Nanobody substitutions against a Limosilactobacillus glycosyltransferase

The starting design is a 123-residue nanobody (VHH) that the calculation cannot place on the target with any confidence, so there is no dependable interface to describe at the outset. The target is a glycosyltransferase from Limosilactobacillus, and the sequence used may be a single domain of it. All structures and binding effects here are computed, and none is measured.

Target sequence: MKNKSYPPFSVLMSVYKNEKAQYLDASLKSIENQSIIPNEIVLVEDGPLTKDLYRVIDTHKNRFSENFKIVALNKNQGLGNALRIGTKYVSTNWIARMDTDDIAAPNRFELQLREIKKSTIGSYRRPSR

Starting nanobody: QVQLVESGGGLVQAGGSLRLSCAASESIFSIVLMGWFRQAPGPEREFVATIRSSDGSTYYRNSVKGRFTISRDNAKNTVYLQMNNMKPEDTAVYYCAANNNGYLSNAGDYAYWGQGTQVTVSS

Co-folded model of the target and the binder:
């Protein structure tokens, strides 16, 4: 495979009890099948979830292992607060936000990373810090 | 003030079994996870196992999967750690901990801690 060097990045998601388990499963599968694989997935459980949602999460946690980080909240705090909390556990400089009912096109992250590289190169010229 | 109290530690020969218990002194309304960490000589408490309050889902450190089993008695606010086929590497002070928000295997996110119980595995 011919290499293109892209920065490490994290996928950040938040799920709450009203999400359908099949949507979450399809969304996570679409992330795992990307042309550029994320270094980690950070999934916030925004309050207690349904058993079916937990089953999906556990399945993908087992597949992605230590690169799948589960952040469990004791009550629903809303999407904005849940994502803000999840950001604390991101270990890369770049975050791809993804809704739990989104299906990402196979090259979505590749295209997004290309835009970041173009913006970084074209936007600023900085000496070493 | 909520207290977590461990019991069941002690000395065991390699290949043996121990069962740890952790009782909360009172109900903790906001607990999401209860579990176990351990500390051998060294600075860090190592994640061992945790159980989710809402549905009883369990998560384990890879090195203890298949040997250790965490369980919970919700009526007694008690968690148990059944430790089978123990190895000298399992020697540590074992701490019960409770997490009300945060990452399941990060000790810094656990708000409530027990005093610890020594587990020693001899060859």
């Amino acid at each position: 495979m011919k290499n293109k060097s892209y920065p490490p990045f994290s996928v950040l998601m938040s799920v709450y009890k009203n999400e359908k388990a099949q949507y979450l499963d399809a969304s996570l599968k679409s992330i795992e099948n990307q042309s550029i694989i994320p270094n980690e997935i950070v999934l916030v459980e925004d309050g207690p979830l349904t058993k079916d949602l937990y089953r999906v999460i556990d399945t993908h946690k087992n597949r992605f292992s230590e690169n799948f980080k589960i952040v469990a909240l004791n009550k629903n705090q809303g999407l904005g607060n849940a994502l803000r909390i999840g950001t604390k556990y991101v270990s890369t400089n770049w975050i791809a936000r993804m809704d739990t009912d989104d299906i990402a096109a196979p090259n979505r992250f590749e295209l997004q990373l290309r835009e970041i590289k173009k913006s970084t190169i074209g936007s600023y010229r900085r000496p070493s810090r | 003030q909520v207290q977590l109290v461990e019991s069941g530690g002690g000395l065991v020969q390699a290949g043996g079994s121990l069962r740890l218990s952790c009782a909360a002194s009172e109900s903790i309304f906001s607990i999401v996870l209860m579990g176990w960490f351990r500390q051998a000589p060294g600075p860090e408490r190592e994640f061992v196992a945790t159980i989710r309050s809402s549905d009883g889902s369990t998560y384990y450190r890879n090195s203890v999967k298949g040997r250790f089993t965490i369980s919970r008695d919700n009526a007694k606010n008690t968690v148990y750690l059944q430790m089978n086929n123990m190895k000298p590497e399992d020697t540590a002070v074992y701490y019960c901990a409770a997490n009300n928000n945060g990452y399941l295997s990060n000790a810094g996110d656990y708000a409530y801690w027990g005093q610890g119980t020594q587990v020693t595995v001899s060859s």

Residues are numbered sequentially along each chain, without an antibody numbering scheme. Each round is built on and compared with the baseline, meaning the best design up to that point.

Round 1. F29S, in CDR1, is disfavored by the calculation. A large aromatic side chain becomes a small polar one. Neither version has a reliable placement on the target, so no contact accounts for the difference. F29 stays.

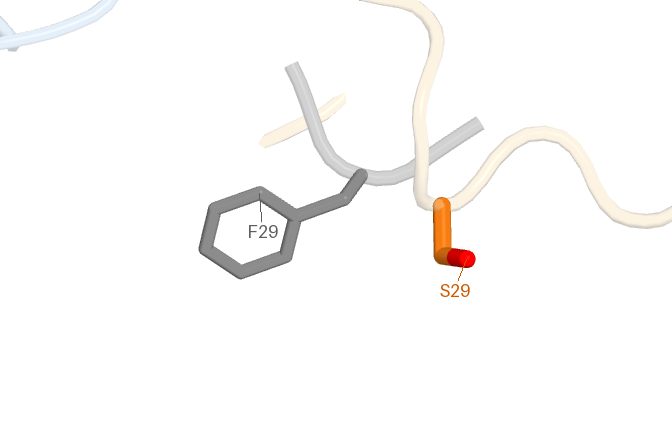
Position 29 in F29S, with no target residue near enough to draw; in all close-ups the old side chain is gray, the new one orange and target residues blue. Each close-up shows one of several predicted models, with close polar atoms joined by dashes; the discussion ignores those that don't recur across predictions.

Round 2. S57T, in CDR2, is predicted to bind worse. Threonine keeps the hydroxyl and adds a methyl branch next to the backbone. The nanobody's position remains uncertain, leaving the cause open, and the baseline keeps S57.

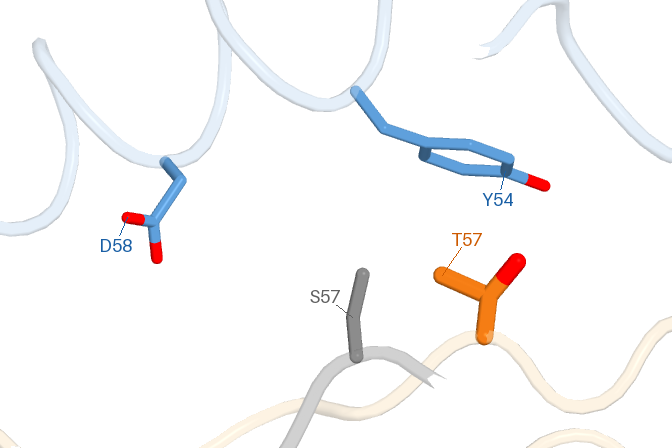
S57T, shown with target Y54 and D58.

Round 3. Y103F, in CDR3, gives a predicted loss. Only the ring's hydroxyl is removed, but without a trustworthy complex there is no basis for saying that it made a hydrogen bond. The substitution is dropped.

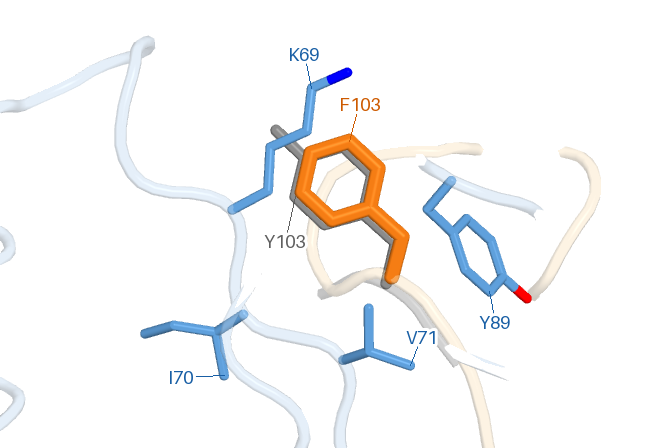
Y103F beside target K69, I70, V71 and Y89.

Round 4. G102F+Y103D+D109M, all in CDR3, is predicted to bind worse. The loop trades a flexible glycine for a ring, a ring for an acid, and an acid for a hydrophobic chain. No settled binding mode emerges and the three effects cannot be separated. None is kept.

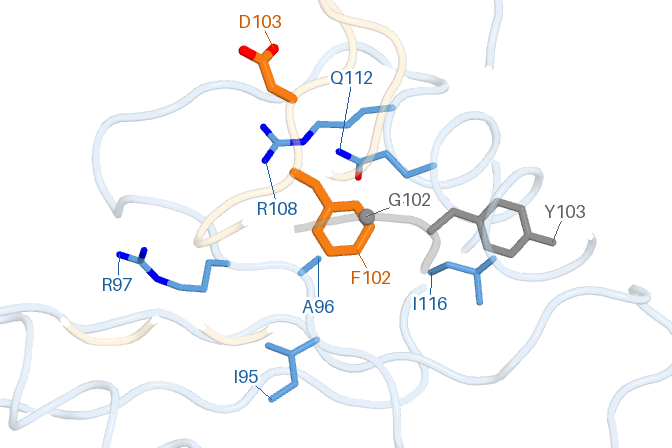
G102F and Y103D, with the old binder laid onto the new pose, near target I95, A96, R97, R108, Q112 and I116.

Round 5. R52K+G102K+D109N, spanning CDR2 and CDR3, is disfavored by the calculation. The set makes the nanobody more positive by adding a lysine at 102 and removing an acid at 109. Placement is still unreliable, so this says little about which charges the target prefers. The baseline is unchanged.

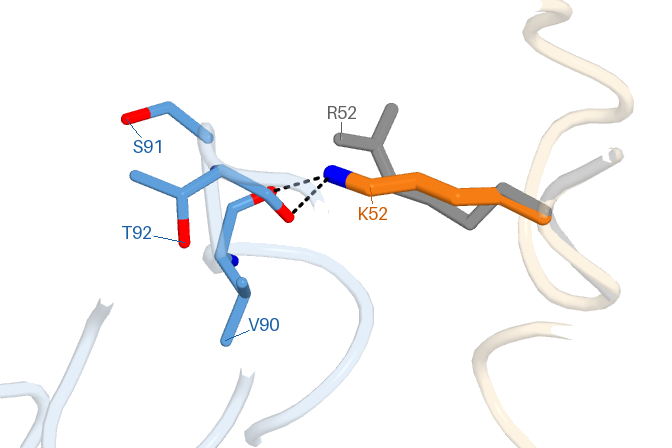
R52K, with the old binder laid onto the new pose, near target V90, S91 and T92.

Round 6. R52N+S54M+N101T brings a predicted loss. CDR2 gives up a positive charge and gains a methionine, while CDR3 exchanges an amide for a branched alcohol. There are again no dependable contacts to interpret, and the starting design remains the baseline.

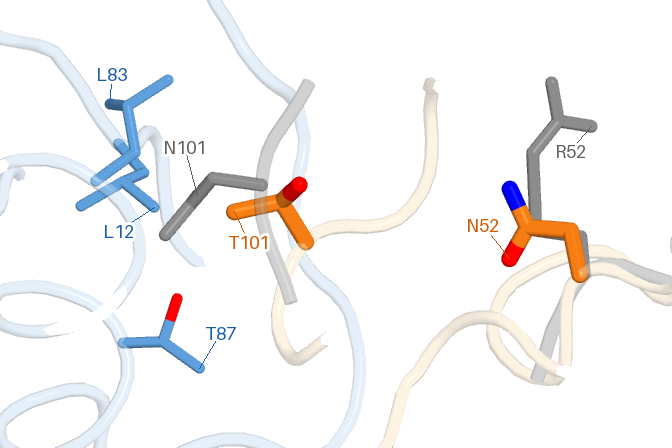
N101T and R52N, with the old binder laid onto the new pose, near target L12, L83 and T87.

Round 7. L33F, in CDR1, produces a large predicted gain. The nanobody now takes up a well-defined position, with F33 resting against A72 on a strand of the target. Alanine's small side chain leaves room for a flat hydrophobic ring, which may help settle this arrangement. Since a whole interface appears at once, the gain need not come from that one contact. F33 enters the baseline.

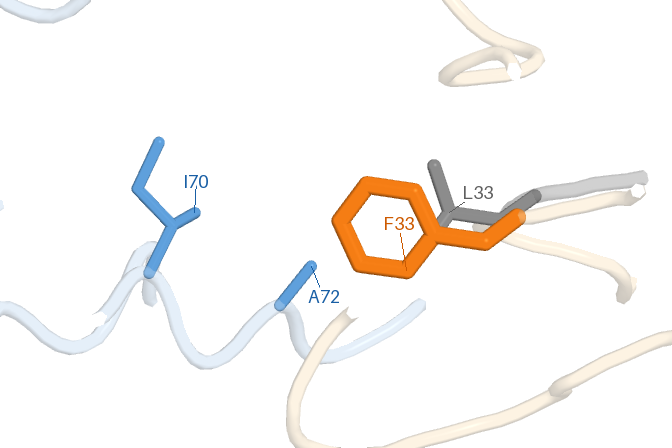
L33F alongside target I70 and A72.

Round 8. With Y103L, the modelled interface improves. The CDR3 tyrosine lay against target K69 on the strand and Y89 on a helix; leucine keeps both contacts and also reaches target I70. The hydrocarbon stem of a lysine and the ring of a tyrosine offer nonpolar surface, and a compact aliphatic side chain plausibly fits between them more closely. L103 is carried forward.

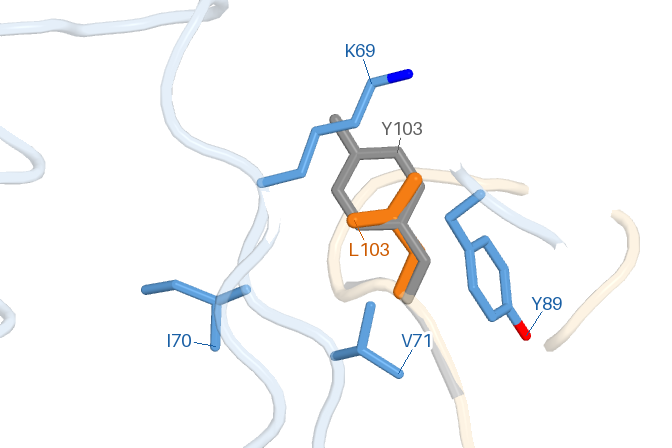
Y103L among target K69, I70, V71 and Y89.

Round 9. F33A leaves predicted binding about the same. Alanine loses the ring's contact with target A72 and makes no lasting one of its own. Meanwhile, binder L104 comes against A72 and binder L103 against target V71, which may compensate. The ring that first brought a defined complex thus appears dispensable with L103 present. As there is no gain, F33 stays.

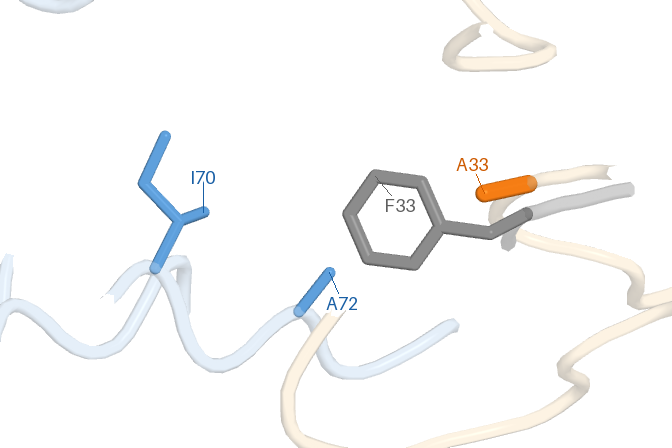
F33A next to target I70 and A72.

Round 10. Y59H, in CDR2, is essentially neutral in the calculation. Tyrosine hydrogen-bonds to target D58 and lies against D58 and K61 on the helix and I70 on the strand. The smaller histidine keeps the hydrogen bond but loses the packing. This suggests that the packing adds little here, or that histidine offsets its loss in some way the contacts do not show. The baseline retains Y59.

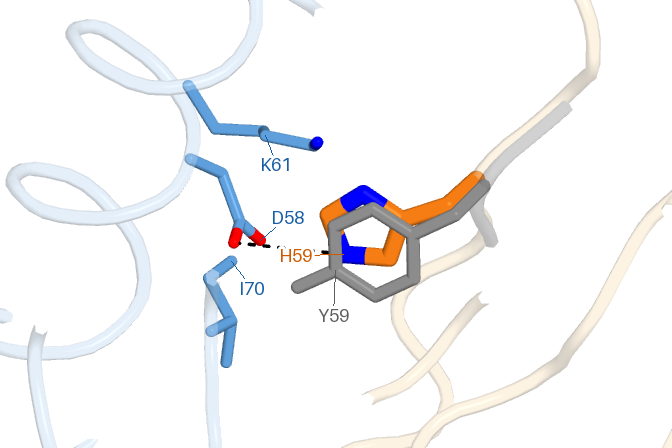
Y59H with target D58, K61 and I70.

Round 11. N100S+L104I+G108D, all in CDR3, is predicted to bind better. I104, like the leucine before it, contacts target I70 and forms a main-chain hydrogen bond with I70's main chain. N100 had a backbone hydrogen bond to target N74, whereas S100 only grazes that residue, and position 108 makes no persistent target contact in either form. In CDR1, S30 loses its hydrogen bond and packing with N74, and V32 leaves target A72. Contacts are lost, so they do not explain the gain. Isoleucine's preference for an extended backbone could help the pairing with the target strand, but no substitution is isolated. All three join the baseline.

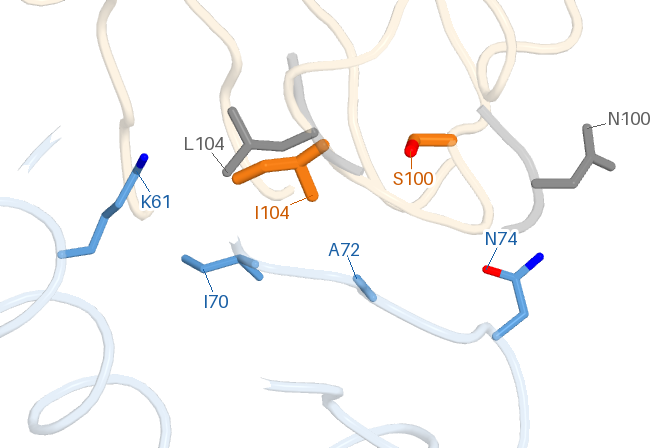
L104I and N100S, shown with target K61, I70, A72 and N74.

Round 12. With N101D+G102A+I104L, the modelled interface deteriorates sharply. In the baseline these CDR3 residues run along the target strand and the loop after it: I104 and G102 pair backbone to backbone with target I70 and A72, and N101 contacts target N74 and hydrogen-bonds to its backbone. The variant can no longer be placed reliably. Aspartate lacks asparagine's side-chain hydrogen-bond donor, and alanine adds a methyl where the two backbones meet. Since L104 supported a defined complex earlier, the other two substitutions are likelier causes, though this is an inference. The set is discarded.

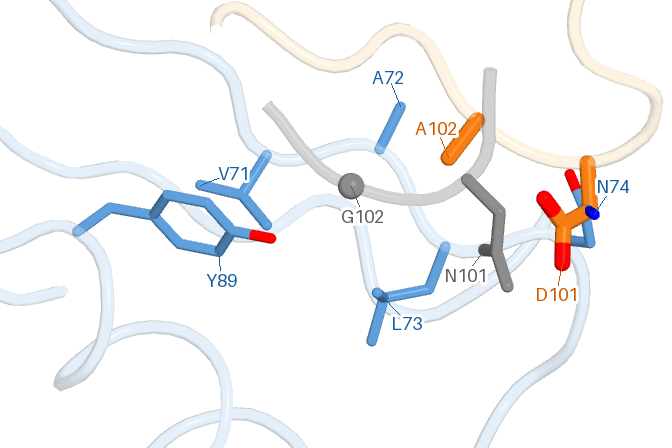
N101D and G102A, with the variant laid onto the earlier design's pose, near target V71, A72, L73, N74 and Y89.

Round 13. T58K+L103D+D109F gives a large predicted loss. Baseline T58, in CDR2, only brushes target D58, but L103 sits against target K69 and Y89, and D109 both contacts and hydrogen-bonds to Y89. In the variant the defined binding mode disappears. A carboxylate at 103 probably suits the nonpolar contact poorly despite the nearby lysine, and phenylalanine at 109 cannot supply the side-chain hydrogen bond. Either could matter, as could K58, and none is retained.

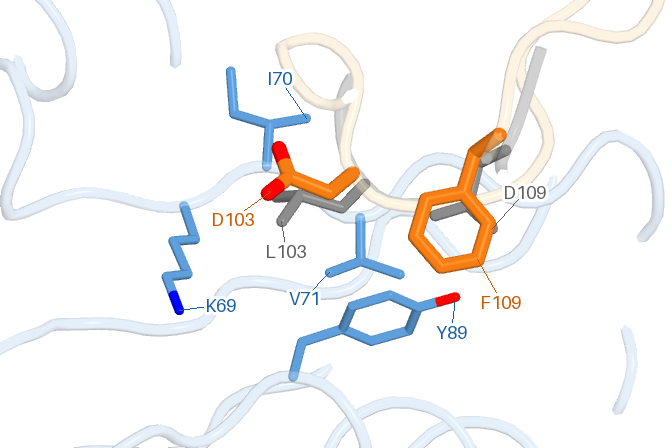
L103D and D109F beside target K69, I70, V71 and Y89.

Round 14. N99L, in CDR3, is favored by the calculation. Asparagine had only marginal contact with target N74, and leucine has no consistent target contact at all. Binder S30, however, regains its backbone hydrogen bond to N74. The benefit is therefore likely indirect, perhaps through packing within the nanobody that positions CDR1 and CDR3. L99 becomes part of the baseline.

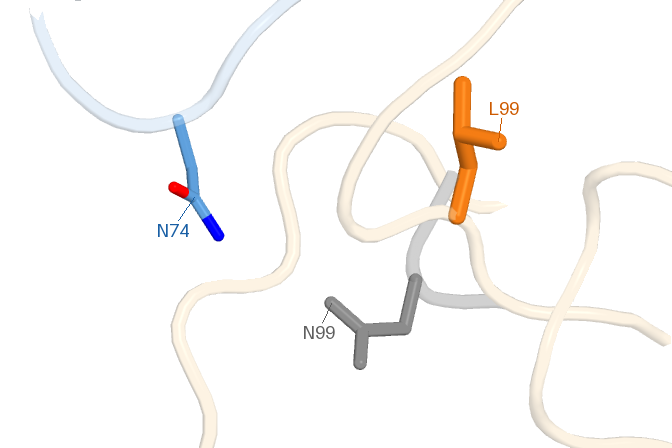
N99L with target N74.

Round 15. L103I is predicted to bind much worse. Leucine in this baseline touches target K69, V71 and Y89; isoleucine keeps K69 and Y89 but loses V71. The two are equal in size and similarly hydrophobic, so shape is the probable cause. Isoleucine branches one carbon nearer the backbone, which may fill the site poorly or disturb the main-chain pairing on either side. L103 stays.

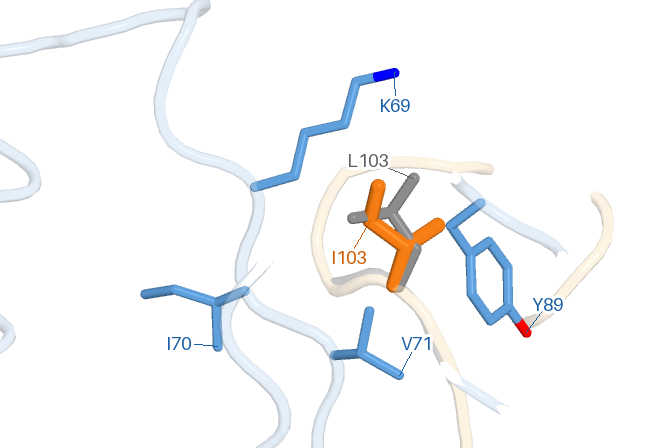
L103I among target K69, I70, V71 and Y89.

Round 16. D55I, in CDR2, is strongly disfavored by the calculation. Aspartate lies against Y54 on the target helix. Isoleucine keeps that contact and adds target K51, while binder R52 gains a salt bridge with target D58. These extra contacts do not account for the loss. Possibly the acid suits the positive charge of nearby K51 or supports the CDR2 turn, neither of which isoleucine would do. D55 is kept.

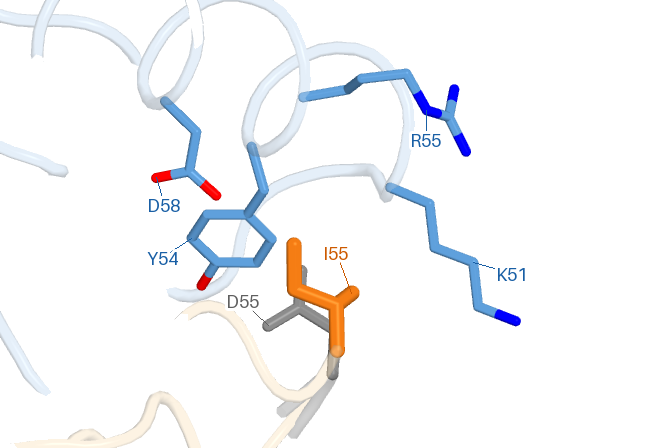
D55I near target K51, Y54, R55 and D58.

The best design overall is the baseline from round 14, carrying L33F+N99L+N100S+Y103L+L104I+G108D. It is predicted to bind far better than the start, and its interface is modelled with confidence.

Final nanobody: QVQLVESGGGLVQAGGSLRLSCAASESIFSIVFMGWFRQAPGPEREFVATIRSSDGSTYYRNSVKGRFTISRDNAKNTVYLQMNNMKPEDTAVYYCAALSNGLISNADDYAYWGQGTQVTVSS

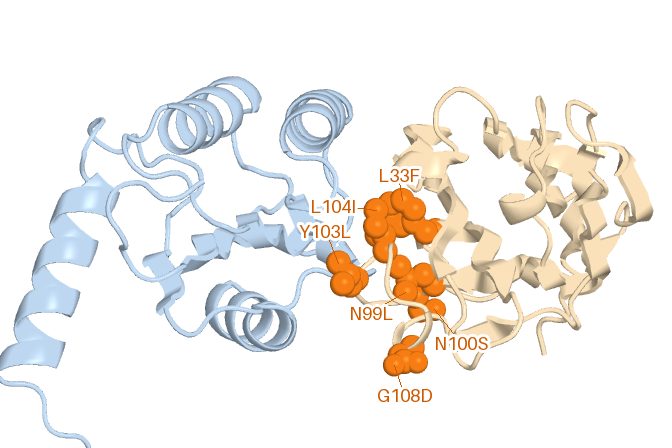
The final complex, with the target pale blue, the binder pale orange and the side chains that differ from the start as orange spheres.

The predictions favor a binder that lays CDR3 along the target strand from K69 to L73. Binder G102 and I104 pair with the backbones of target A72 and I70, while N101 lies against target L73 and hydrogen-bonds to the backbone of N74. Glycine at 102 and asparagine at 101 are the safest choices, although they are only changed in combinations, and 104 accommodates leucine or isoleucine. The clearest side-chain preference is leucine at 103, against target K69, V71 and Y89, where it is predicted to outperform both tyrosine and isoleucine. Binder D109 adds a hydrogen bond to Y89, suggesting that a polar partner suits that tyrosine.

Around this core, CDR1 meets target N74 through S30 and V32, and A72 through F33. CDR2 provides a salt bridge from R52 to target E45, sets R52 and D55 against target Y54, and rests Y59 on target K61 and I70. Framework N62 hydrogen-bonds to target S65. The calculation prefers aspartate to isoleucine at 55, and leucine to asparagine at 99 even without a target contact. Phenylalanine at 33 is favored over leucine, yet alanine there and histidine at 59 are each tolerated once the complex is established.

The predictions argue against isoleucine at 103 or 55, and against combinations that disturb N101 and G102 or strip L103 and D109 from target Y89. They also caution against judging a design by added contacts alone, since modelled binding can fall as contacts appear and rise as they are lost.